# Fitting an antibody Fv to an arginine-rich face of a CAP domain

Arginine poses an awkward problem for a binder: its charged tip invites a carboxylate, while its stem can pack against nonpolar groups. This site, on a CAP domain-containing protein from a Microthrixaceae bacterium, mixed arginines with histidines, serines and small hydrophobic residues across helices and loops.

Target sequence: MKTRAKTLLLVPVLAFLLAGCEGGEFARSIQLTNQYREAHGVHVVLNNATLQAKAQNWAEVLAAEGRLVHSNLAEGAGGGWHALGENLAMASSIDEAQQLFVNSPSHRRTLVSSRYNQVGVGVATRGGRYYVVQVFGG

Starting Fv: VH: EVQLVESGGGLVQPGGSLRLSCEASEIDFSKYGYNWVRQAPGKGLEWVSIINRVSETNYADSVKGRFTISRDNSKNTMYLQMNSLRAEDTAVYYCARRNGVDRMDFWGQGTLVTVSS VL: QSVLTQPPSVSAAPGQKVTISCSGSSSNSDLGDTSWYQQLPGTAPKLLIYDNDERHSGIPDRFSGSKSGTSATLGITGLQTGDEADYYCGTTDFSTETFVFGGGTKLTVL

Every structure and every effect on binding described here came from computation, not experiment. Binder residues carry H: for the heavy chain or L: for the light chain, while target residues have no prefix. Numbering is sequential along each chain, not by an antibody scheme.

In the starting model, the heavy chain met the stretch from E38 to G41 and reached V112. The light chain covered P105, R108, R109, V112, S114 and R115. Each round was compared with the baseline, meaning the best design up to that point.

## Round 1: H:V101I, L:D30G, L:D33E and L:E97D

Against the starting design, H:V101I, L:D30G, L:D33E and L:E97D came out negative for predicted binding and were dropped. In CDR-H3, isoleucine added H40 to valine's packing on V112. In CDR-L1, the longer L:E33 formed salt bridges with R109 and R115, but glycine at L:30 gave up aspartate's R109 salt bridge and P105 packing.

In CDR-L3, L:D97 kept the R108 salt bridge without glutamate's packing, and L:K67 ended up near the like-charged R109. The losses may have outweighed the gains, though no single mutation could be blamed.

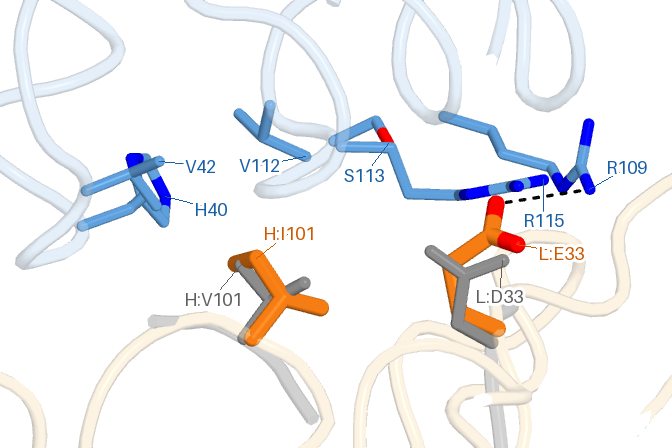
H:V101I and L:D33E near H40, V42, R109, V112, S113 and R115, with old side chains gray, new ones orange and target residues blue. Only one of the repeated predictions is pictured each time, with dashes for its possible hydrogen bonds; the text counts only contacts that most of the models share.

## Round 2: L:E97P

The L:E97P variant was predicted to bind far less tightly than the baseline and was rejected. Glutamate had both packed against R108 and paired with its charge, whereas the variant could not be placed reliably on the target. Proline removes the charge and restricts the backbone, and either could have mattered.

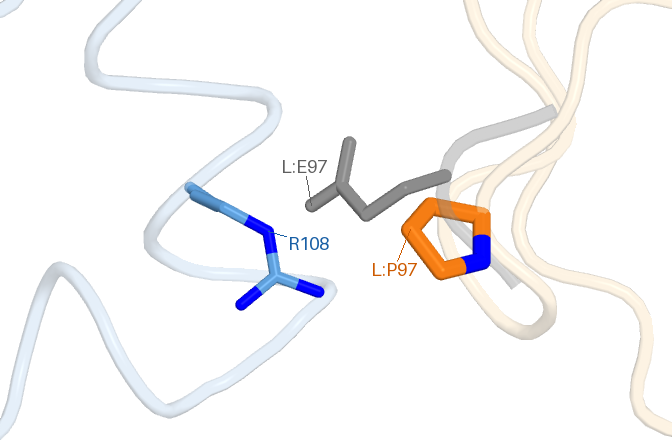
L:E97P beside R108, with the variant laid onto the earlier design's pose.

## Round 3: L:H56P

Carrying L:H56P, the binder roughly matched the baseline in modelled binding, so histidine stayed. Neither residue at this CDR-L2 position made lasting contact with the target, which probably explained why proline was tolerated here.

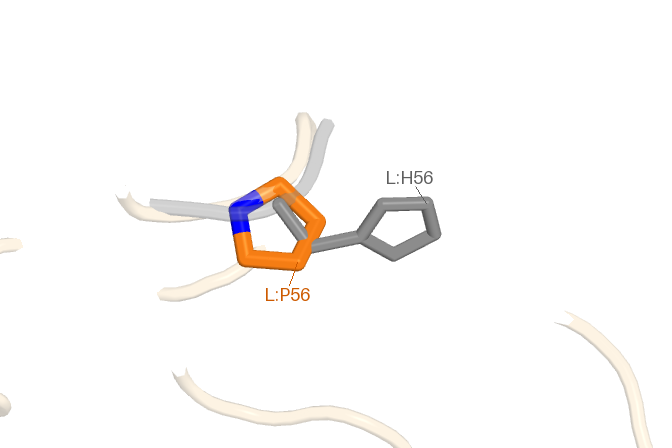
L:H56P, with no target residue close enough to be drawn.

## Round 4: L:G32A

The computed effect of L:G32A on binding was negative, and glycine was retained. This CDR-L1 glycine had only grazed R109, and alanine made no steady contact, yet the whole pose shifted. New contacts formed with H40 and R108, while H:V54 left A39, L:D30 left P105, and L:S29 lost its backbone hydrogen bond to R109. The loop may have needed glycine's small size or backbone freedom to sit as it had.

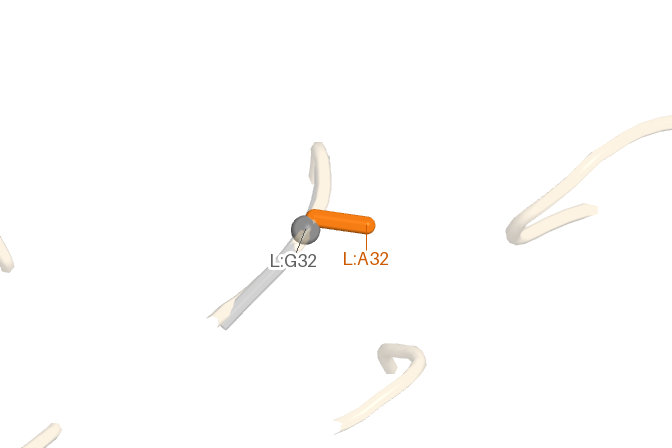
L:G32A, with the old binder laid onto the new pose and no target residue close enough to be drawn.

## Round 5: H:V101Y

The H:V101Y variant was predicted to bind more tightly and became the baseline. Valine had packed only on V112, while tyrosine reached H40 and V42 as well. Its broad ring plausibly suited a patch made of an imidazole and aliphatic side chains, bridging segments that lie far apart in the target's sequence.

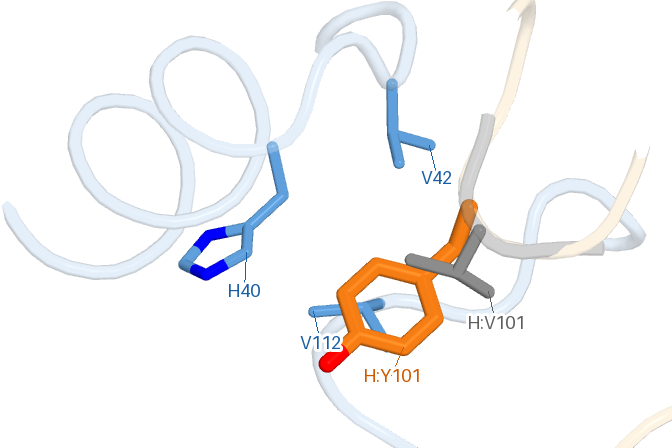
H:V101Y with H40, V42 and V112.

## Round 6: L:D30V

With L:D30V added, the modelled interaction was stronger, and the mutation was carried forward. In the tyrosine-bearing baseline, L:D30 packed on P105 but no longer showed its R109 salt bridge. Valine packed on P105, S106 and R109. Elsewhere, the L:L31 backbone hydrogen-bonded to R109 and L:D53 paired with R115, although H:V54 lost its packing on A39.

An unpaired carboxylate is costly to shield from water, so a compact nonpolar group probably fitted this helix surface better. Glycine in round 1 had offered no such packing.

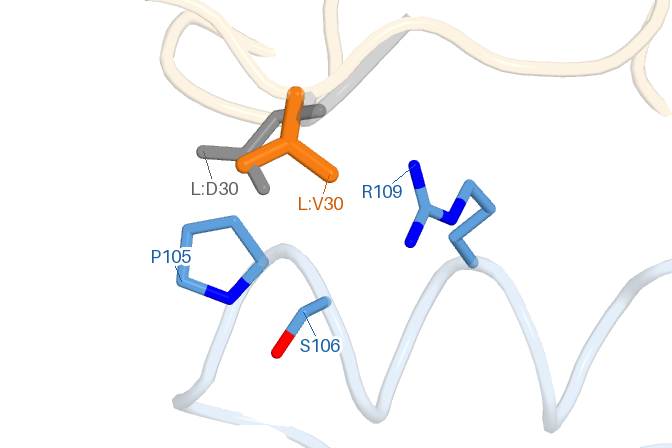
L:D30V with P105, S106 and R109.

## Round 7: L:N52D

L:N52D had a negative effect on computed binding and was discarded. Both residues merely brushed R115, so the added charge in CDR-L2 found no salt bridge. The heavy chain gained contacts with A39 and H40, but L:D51 lost its packing on S114, and the hydrogen bonds from L:D33 to S113 and L:D53 to H82 disappeared. Placing another acid between L:D51 and L:D53 may have unsettled the loop.

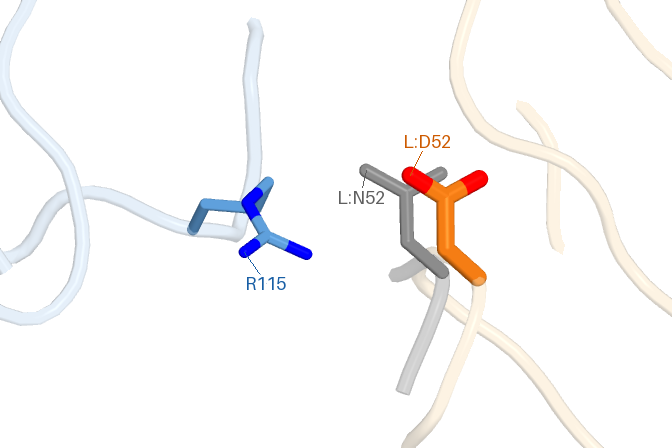
L:N52D near R115.

## Round 8: H:E56P, L:G32L, L:D33L and L:D51Y

The variant combining H:E56P, L:G32L, L:D33L and L:D51Y was predicted to bind far less tightly and was set aside. No dependable pose emerged. Beforehand, H:E56 in CDR-H2 had lightly touched H40, and L:G32 had grazed R109. L:D33 and L:D51 had hydrogen-bonded to S113 and S114 respectively, both packing on R115. Bulky replacements beside this polar loop were a plausible cause, but the proline or the lost glycine could also have contributed.

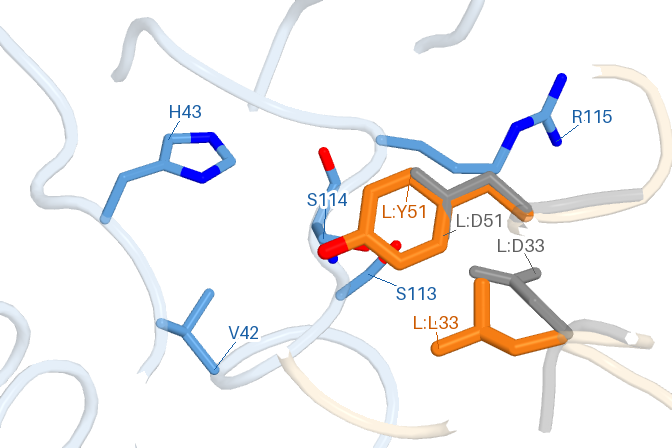
L:D51Y and L:D33L near V42, H43, S113, S114 and R115, with the variant laid onto the earlier design's pose.

## Round 9: L:T34V

Carrying L:T34V, the binder was about level with the baseline in predicted strength, and threonine stayed. Neither of these similarly shaped CDR-L1 residues engaged the target. The salt bridge between L:D53 and R115 vanished, suggesting that it contributed little.

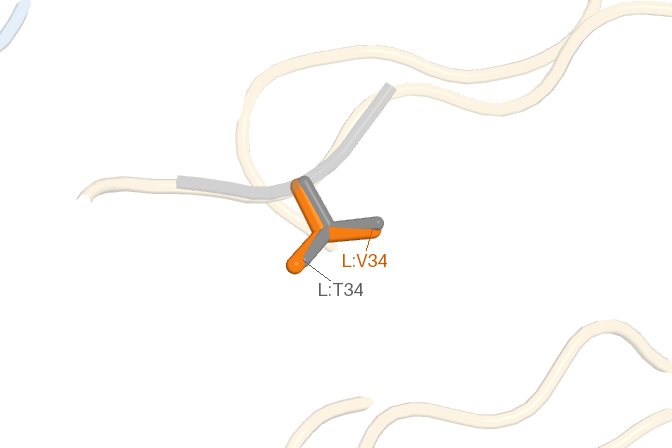
L:T34V, with no target residue near enough to be shown.

## Round 10: H:G100F

Computed binding declined with H:G100F, so the baseline stood. This CDR-H3 glycine had made a backbone-to-backbone hydrogen bond with G41. Phenylalanine packed on V42, H43 and S114 instead, and L:D53 again lost R115. The ring may have been too bulky for the loop's close approach, despite the extra surface it touched.

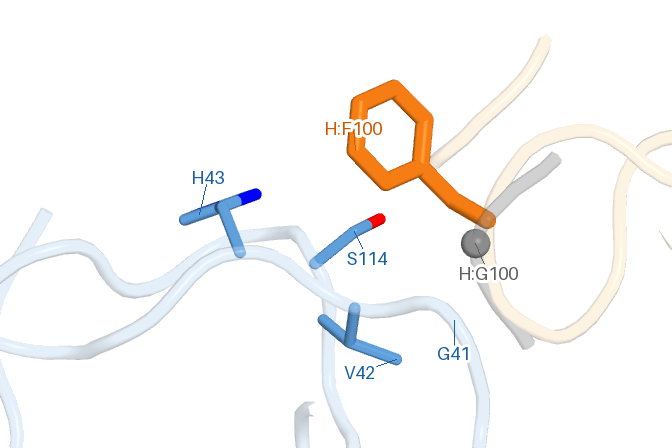
H:G100F with G41, V42, H43 and S114.

## Round 11: H:V54I, H:S55N, H:N99E and L:D51N

The variant with H:V54I, H:S55N, H:N99E and L:D51N was predicted to bind more tightly, and all four entered the baseline. In CDR-H2, isoleucine packed on A39, which valine had by then only skimmed. Position H:55 remained out of contact, and H:E99 in CDR-H3 lost asparagine's faint touch on G41. L:N51 kept the S114 hydrogen bond and R115 packing but no longer packed on S114.

H:E56 also gained a hydrogen bond to H40, while H:G100 lost its bond to G41. Better contact around A39 and H40 might have helped, as might shedding an acid from CDR-L2, but the credit belonged to the set.

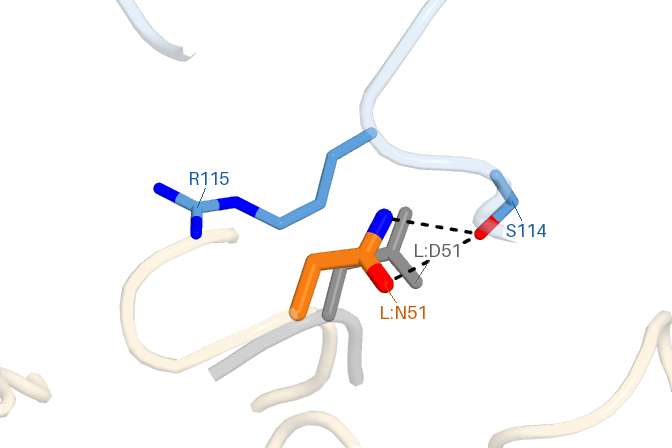
L:D51N with S114 and R115.

## Round 12: H:Y101V, L:N51D, L:N52D and L:E97D

With H:Y101V, L:N51D, L:N52D and L:E97D, the modelled interaction was weaker, and none was kept. Valine retained V112 but surrendered H40, and L:D97 kept its R108 salt bridge without the packing. Meanwhile, L:D51 regained packing on S114, L:D52 formed a salt bridge with R115, and H:G100 recovered its G41 bond.

Those gains evidently did not compensate. Rounds 5 and 7 made the tyrosine reversion and L:N52D reasonable suspects, although this round isolated neither.

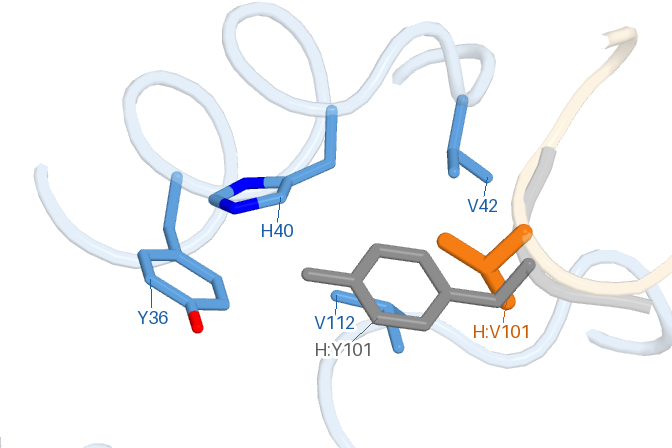
H:Y101V with Y36, H40, V42 and V112.

## Round 13: L:N51V

L:N51V was essentially neutral for computed binding, so asparagine remained. Valine could not make the hydrogen bond to S114, but it packed on both S114 and R115. Either that bond was worth little or the packing made up for it.

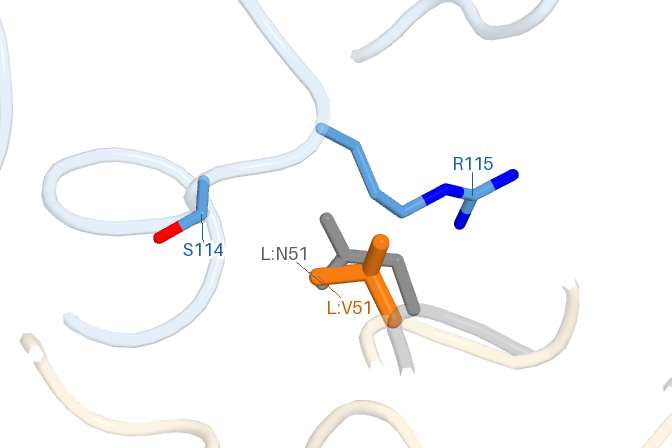
L:N51V with S114 and R115.

## Round 14: H:R53Y, L:D33E, L:F94D and L:E97V

The variant bearing H:R53Y, L:D33E, L:F94D and L:E97V was predicted to bind far less tightly and was rejected. Its placement on the target was too uncertain to read contacts from. In the baseline, H:R53 in CDR-H2 had hydrogen-bonded to the E38 backbone and packed on A39, while L:D33 had engaged S113 and R115.

In CDR-L3, L:F94 had covered P105, R108, R109 and V112, with a backbone hydrogen bond to R108, and L:E97 had paired with that arginine. Replacing the ring with a small acid while neutralizing L:97 probably undermined the hold on this helix, though the individual costs stayed unknown.

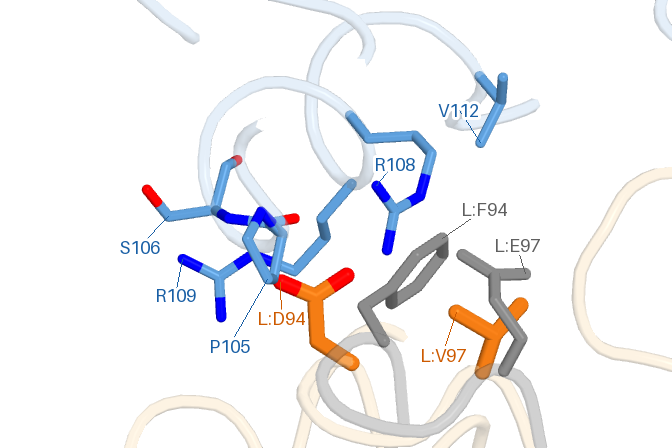
L:F94D and L:E97V near P105, S106, R108, R109 and V112, with the variant laid onto the earlier design's pose.

## Round 15: H:G100A

Carrying H:G100A, the binder about matched the baseline in predicted binding, and glycine stayed. With its G41 bond already gone, glycine only brushed H40, G41 and V42, and alanine added a faint touch on S114. A methyl group apparently fitted in this setting, whereas phenylalanine had been unfavorable in the earlier one.

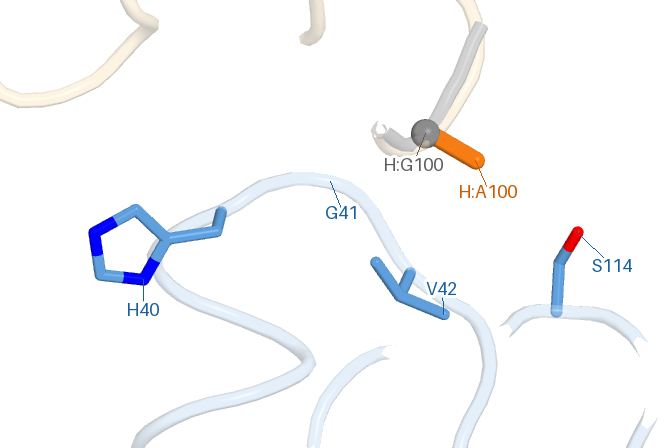
H:G100A with H40, G41, V42 and S114.

## What the predictions favored

The best design was the one from round 11, carrying H:V54I, H:S55N, H:N99E, H:V101Y, L:D30V and L:D51N. It had a confidently modelled interface and was predicted to bind far better than the start.

Final Fv: VH: EVQLVESGGGLVQPGGSLRLSCEASEIDFSKYGYNWVRQAPGKGLEWVSIINRINETNYADSVKGRFTISRDNSKNTMYLQMNSLRAEDTAVYYCARREGYDRMDFWGQGTLVTVSS VL: QSVLTQPPSVSAAPGQKVTISCSGSSSNSVLGDTSWYQQLPGTAPKLLIYNNDERHSGIPDRFSGSKSGTSATLGITGLQTGDEADYYCGTTDFSTETFVFGGGTKLTVL

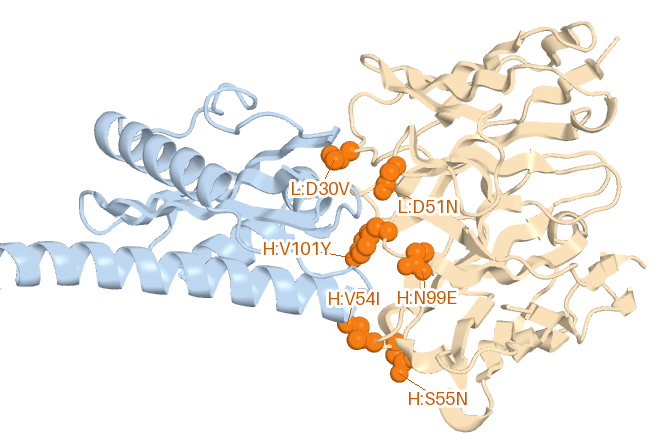
The whole final complex, with the target pale blue, the binder pale orange and side chains that differ from the start as orange spheres.

The clearest predicted gains came from packing: an aromatic ring at H:101 across H40 and V112, and a compact hydrophobe at L:30 against P105, S106 and R109. Alongside them, the best model kept the L:F94 ring on the same helix and H:I54 on A39, though neither was tested alone. At L:97, the predictions favored glutamate, which supplied both charge and packing to R108.

Polar groups completed the interface, with H:R53 bonded to the E38 backbone, H:E56 to H40, L:D33 to S113, L:N51 and H:D102 to S114, and L:D53 to H82. Their individual worth was mostly untested, and L:51 accepted valine about equally well.

The predictions favored glycine at L:32 and a small residue at H:100. They argued against proline at L:97, an extra acid at L:52, and assuming that every nearby arginine called for another carboxylate.